# An antibody Fv against a DUF4258 domain-containing protein

Let's begin with an arginine. It sat in a loop near the end of our target sequence, from a DUF4258 domain-containing protein, with the antibody's light-chain side chains gathered around it.

The target: MSNYCFSLHALSMAQERDISHEWIRKTIENPDYTELREDGTMHYISAIPERKGKFLRVIINPSVQPQRIITVFFDRRVQK

The starting Fv: VH: QITLKESGPTLVKPTQTLTLTCTVSGFSLEYYRVHWIRQPPGKALEWLGVIFILGKQKYNAAFMSRLTITKDNSKNQVVLTMNNMDPVDTATYYCARLVDPDDPDSYWGQGTLVTVSS VL: DIQMTQSPSSLSASVGDRVTITCKASQDIRMYLAWYQQKPGKAPKLLIYDASSRATGVPDRFSGSGYGTDFTFTISSLQPEDIATYFCQQDYDYPYTFGQGTKLEIK

Every structure here was a model, and every binding verdict a prediction computed from it rather than a measurement. Numbering is sequential along each chain.

That arginine was target Arg77, and it formed salt bridges with light-chain Asp50 and Asp91. Next door, target Arg76 met both antibody chains. Heavy-chain CDR-H3 lay against target Phe73 and Arg17, CDR-H2 covered target Glu38 through Thr41, and CDR-H1 rested on target His9 and Ile70. Each candidate was made from the best design so far, which I'll call the working design.

## The edge of CDR-H3 and the tip of CDR-H2

Versus the working design, heavy-chain D103G was predicted to bind worse. Aspartate and glycine both only grazed target Arg76, and heavy-chain Tyr32 gained packing on target His9, so the contacts did not explain the loss. Perhaps glycine made the loop too flexible.

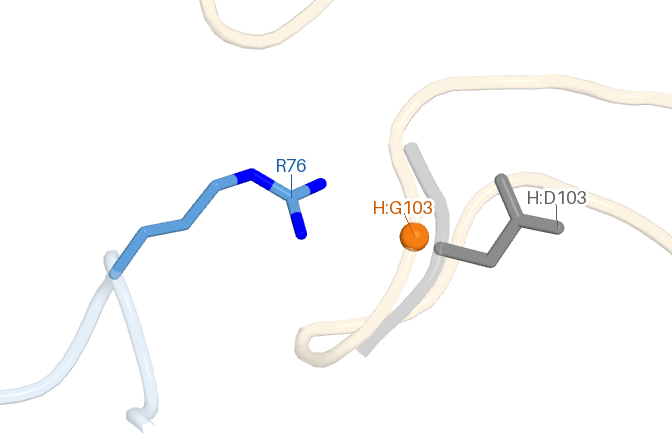
Heavy-chain D103G is shown near target Arg76, with the old side chain gray, the new one orange and the target blue. These views use one predicted model apiece and draw its polar contacts as dashes; the text follows the consensus of the predictions, so the two can differ.

Heavy-chain L54Y/K58Y likely made the Fv a far looser binder, by prediction. Heavy-chain Leu54 had nestled against target Gly40, Thr41 and Asn61, while heavy-chain Lys58 formed a salt bridge with target Glu38. The candidate could not be placed reliably on the target. Added bulk, lost charge or both could have been responsible.

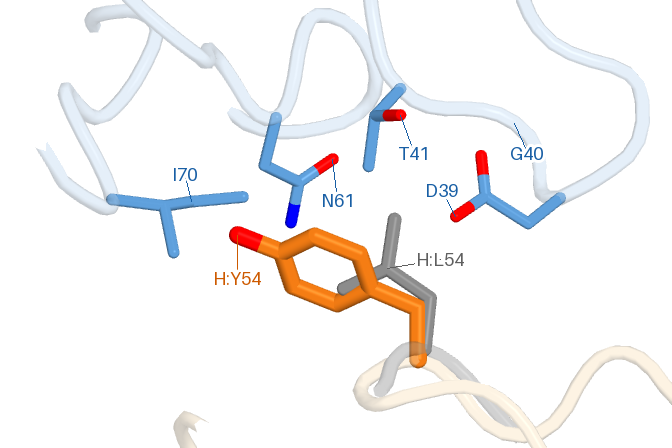
Heavy-chain L54Y is overlaid on the earlier pose, beside target Gly40, Thr41 and Asn61.

## The target's arginine loop and CDR-H2

Next came light-chain Y32F/D91S, and predicted binding worsened greatly. Light-chain Tyr32 had lain against target Arg77 while light-chain Asp91 paired with its charge. No dependable pose emerged. Losing the salt bridge was a plausible cause, but the tyrosine hydroxyl went at the same time.

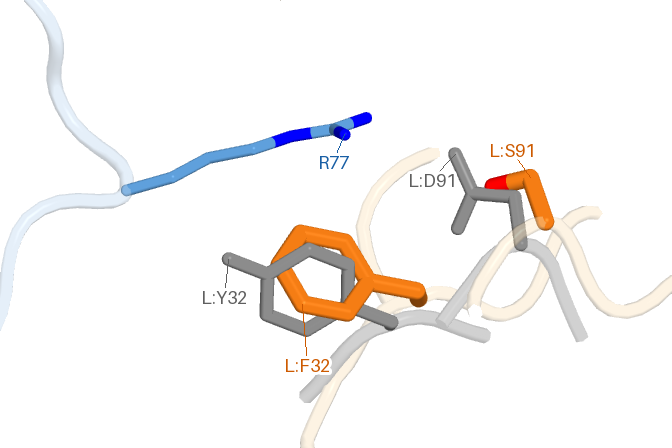
Light-chain Y32F/D91S is shown with target Arg77.

Looking at heavy-chain L54H, the computed verdict was strongly unfavorable, and the binding geometry became uncertain. Like tyrosine before it, histidine put a flat, more polar ring where leucine had been. I would infer that the surface around target Gly40 and Thr41 suited an aliphatic side chain.

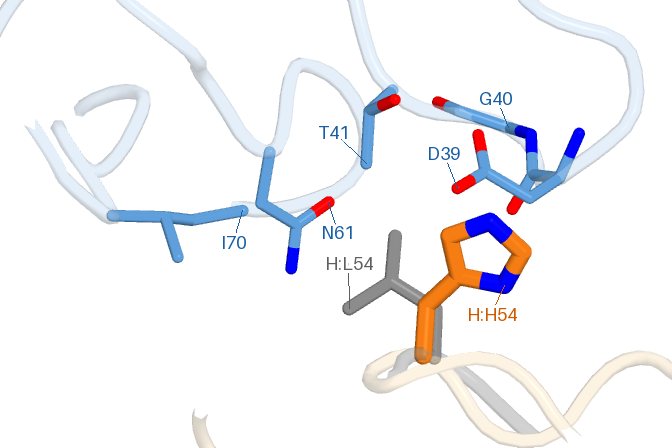
Heavy-chain L54H is overlaid on the earlier pose, near target Gly40, Thr41 and Asn61.

Against the working design, light-chain D50E was predicted to bind far worse. The aspartate had bridged target Arg76 and Arg77, and with glutamate there was no trustworthy pose to inspect. Notice that the charge was unchanged: a single extra methylene apparently spoiled the fit.

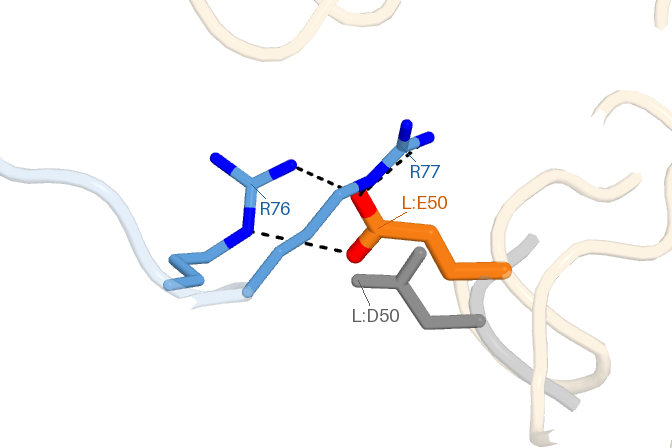
Light-chain D50E appears with target Arg76 and Arg77.

Heavy-chain F52W likely made the Fv a tighter binder in the model. Phenylalanine had touched target Asp39, and tryptophan kept that contact while extending to target Glu38. The broader ring presumably covered more of this loop. This candidate became the working design.

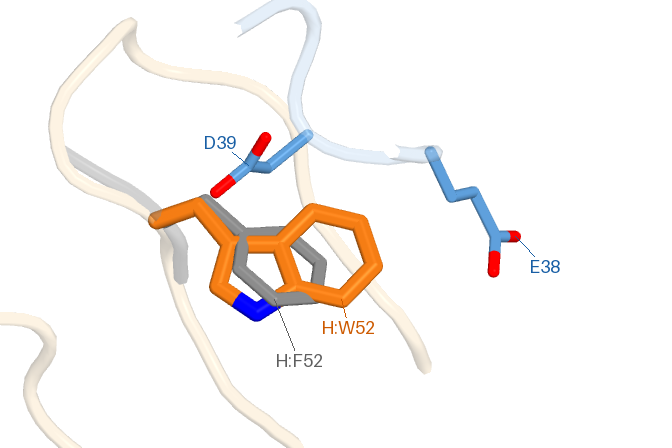
Heavy-chain F52W is shown beside target Glu38 and Asp39.

## CDR-H3 and the neighboring loops

With heavy-chain D102E, predicted binding improved. Glutamate retained the salt bridge to target Arg17 and the contact with target Phe73, added packing on target Arg17 and Thr71, and hydrogen-bonded to that threonine. The same lengthening that hurt at light-chain position 50 seemed to supply useful reach here. The edit was carried forward.

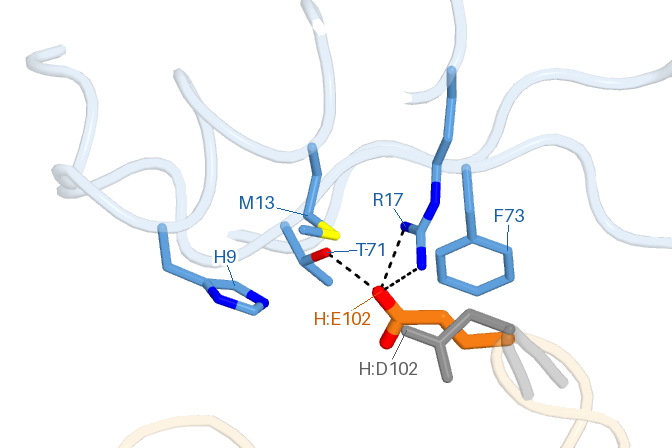
Heavy-chain D102E appears among target Arg17, Thr71 and Phe73.

For heavy-chain D100T with light-chain M31F, the computed verdict was neutral. Threonine preserved the hydrogen bond to target Arg76, understandably for a bond made through the backbone. Phenylalanine leaned on target Arg77 as methionine had. The pair was not adopted.

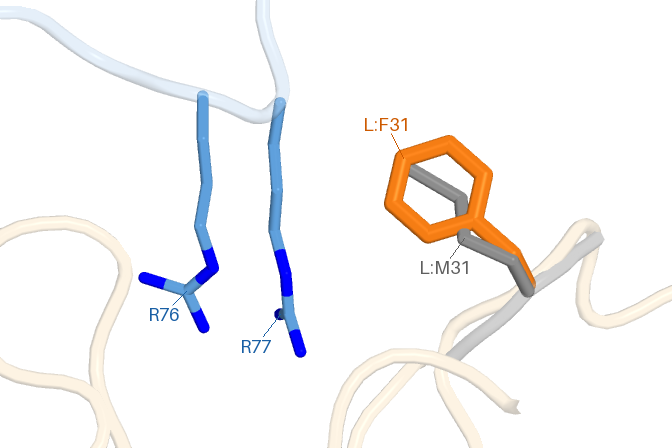
Light-chain M31F is shown with target Arg76 and Arg77.

Versus the working design, light-chain D93S was predicted to bind about equally well. Neither side chain at this CDR-L3 position made lasting contact with the target, which probably explained why the charge mattered little. The aspartate stayed.

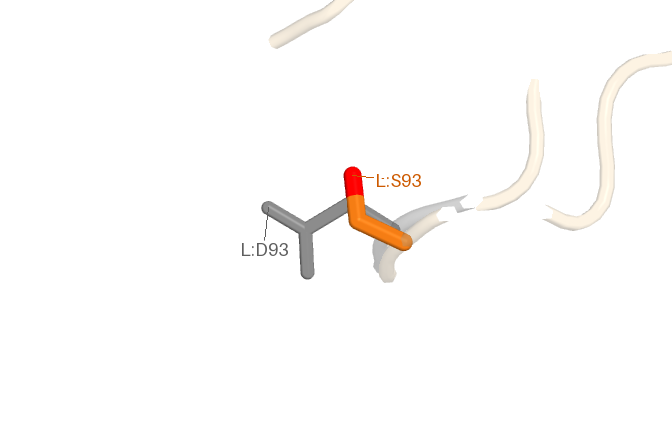
Light-chain D93S is shown with no target residue near enough to draw.

Light-chain M31F by itself left the Fv neither tighter nor looser in the prediction. Either hydrophobic side chain could rest against target Arg77 from CDR-L1, and the ring found no new partner. The working design was unchanged.

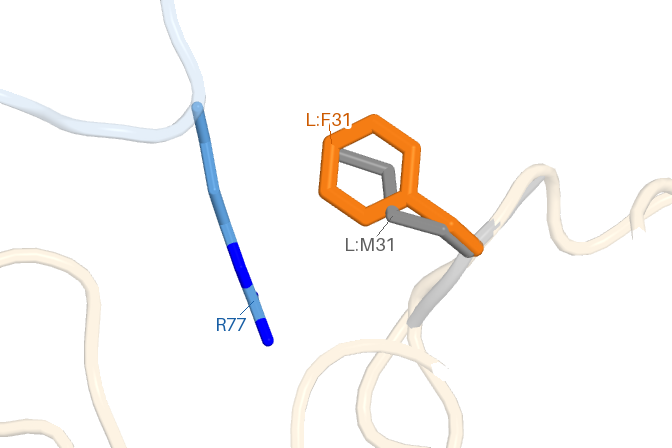
Light-chain M31F sits beside target Arg77.

Then came heavy-chain R33E together with light-chain M31F, and modelled binding improved. Phenylalanine again met target Arg77, while heavy-chain position 33, in CDR-H1, had no persistent target contact before or after. Packing was actually lost between heavy-chain Glu102 and target Thr71, and between light-chain Asp50 and target Arg76, so direct contacts did not explain the gain.

Because light-chain M31F alone had been neutral, the charge reversal seemed to matter, by itself or in combination. Heavy-chain Arg33 had been near target Arg37 in the starting model, so relief of electrostatic repulsion was one possibility. Both edits were carried forward.

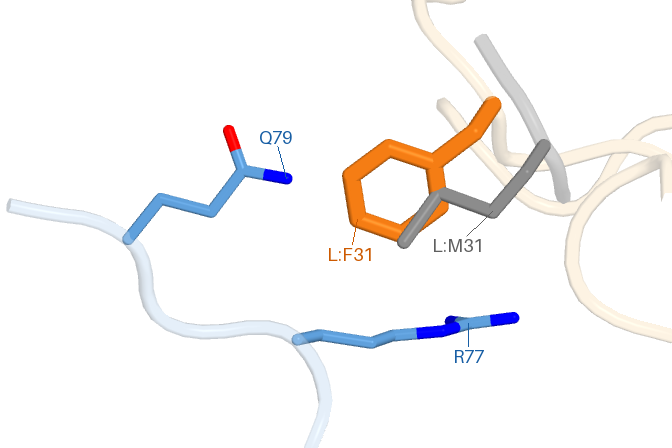
Light-chain M31F appears with target Arg77 and Gln79.

Looking at light-chain F31W, the predicted verdict was neutral. Tryptophan reached target Gln79 as well as Arg77, and the packing just lost on target Thr71 and Arg76 returned. More contact brought no evident benefit, and phenylalanine stayed.

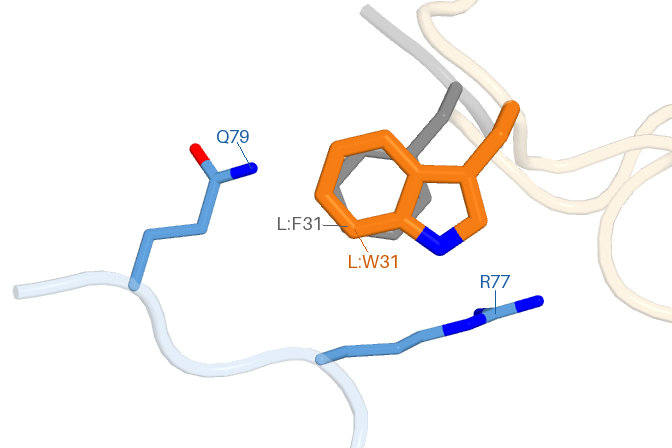
Light-chain F31W is shown against target Arg77 and Gln79.

Compared with the working design, heavy-chain D100T was expected to bind about as well. The backbone hydrogen bond to target Arg76 survived again, suggesting that the acid was dispensable. Packing on target Thr71 and Arg76 reappeared elsewhere here too, but the edit was not kept.

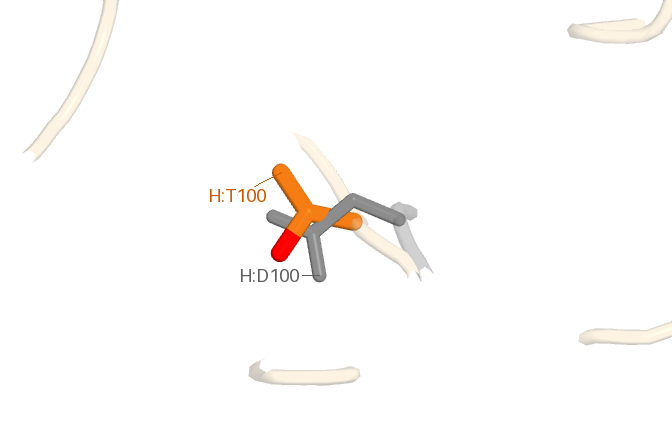
Heavy-chain D100T is shown with no target residue within drawing range.

## The heavy chain over the target's strands

With heavy-chain Y31R/P101I, predicted binding worsened. The tyrosine had spread across target Ser7, His9 and Ile70, whereas arginine kept only His9, adding a hydrogen bond to it. Isoleucine retained proline's contact with target Phe73 and its backbone bond to target Arg76, but traded target Asp75 and Arg77 for Arg57.

Elsewhere, heavy-chain Tyr32 left target His9, light-chain Tyr49 left target Arg76, and heavy-chain Glu33 came near the like charge of target Asp39. This candidate alone could not separate the effects of its edits.

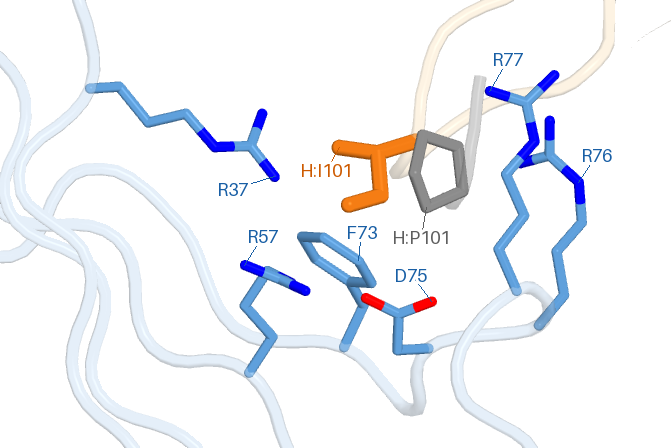
Heavy-chain P101I appears among target Arg57, Phe73, Asp75, Arg76 and Arg77.

Heavy-chain I53M likely made the modelled Fv neither tighter nor looser. Methionine covered target Thr41 and Ile70 just as isoleucine had, so this patch seemed to accept either hydrophobic shape. Isoleucine remained.

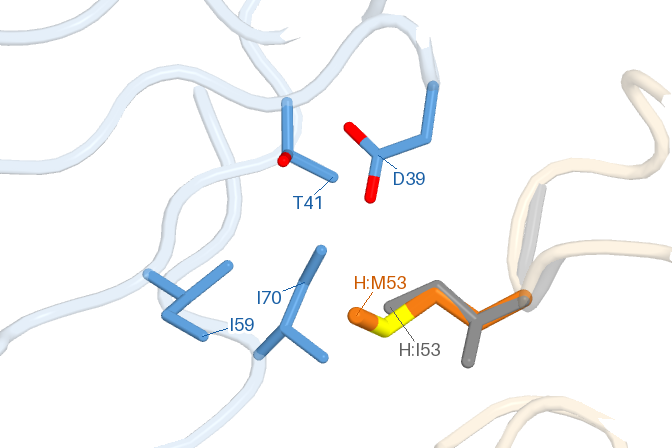
Heavy-chain I53M is shown near target Thr41 and Ile70.

For heavy-chain P101L, the computed verdict was neutral. Leucine kept the packing on target Phe73 and Arg77 and the backbone bond to target Arg76, exchanging target Asp75 for Arg57. Proline stayed, though it appeared replaceable. That cast suspicion on heavy-chain Y31R in the earlier pair, although isoleucine branches closer to the backbone than leucine and might have done its own harm.

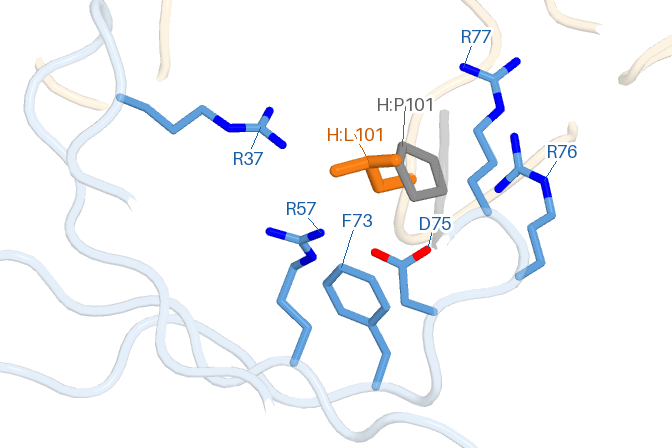
Heavy-chain P101L appears among target Arg57, Phe73, Asp75, Arg76 and Arg77.

## The whole interface

The best design carried heavy-chain R33E/F52W/D102E and light-chain M31F. It was predicted to bind far better than the start, with a confidently modelled interface.

Its sequence: VH: QITLKESGPTLVKPTQTLTLTCTVSGFSLEYYEVHWIRQPPGKALEWLGVIWILGKQKYNAAFMSRLTITKDNSKNQVVLTMNNMDPVDTATYYCARLVDPEDPDSYWGQGTLVTVSS VL: DIQMTQSPSSLSASVGDRVTITCKASQDIRFYLAWYQQKPGKAPKLLIYDASSRATGVPDRFSGSGYGTDFTFTISSLQPEDIATYFCQQDYDYPYTFGQGTKLEIK

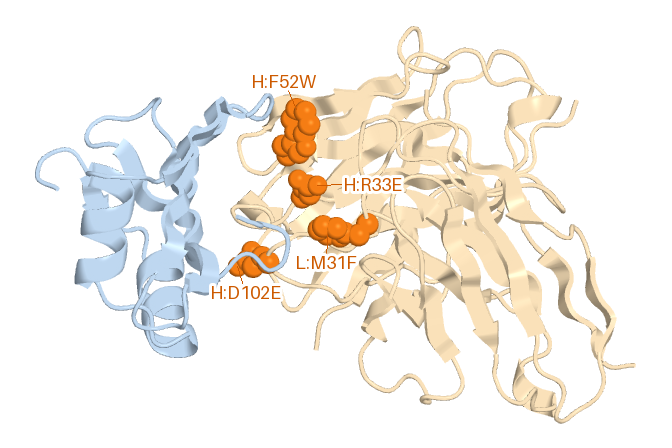
The final complex is shown with the target pale blue, the binder pale orange and the side chains that differ from the start as orange spheres.

So what did this target want? Around target Arg76 and Arg77, the predictions favored a short acid at light-chain position 50, along with the pairing of light-chain Tyr32 and Asp91. Toward target Arg17, they favored a longer acid, heavy-chain Glu102. Over target Glu38 and Asp39 they preferred the broad ring of heavy-chain Trp52, with heavy-chain Lys58 supplying a countercharge and aliphatic heavy-chain Leu54 alongside. Aromatic heavy-chain Tyr31 covered target His9, and an acid outdid arginine at heavy-chain position 33, at least in the company of light-chain Phe31.

The models left some freedom at heavy-chain positions 53, 100 and 101 and light-chain positions 31 and 93. They argued against polar rings at heavy-chain position 54, glycine at heavy-chain position 103, lengthening light-chain Asp50, and stripping both the hydroxyl and the acid from the light-chain side chains around target Arg77.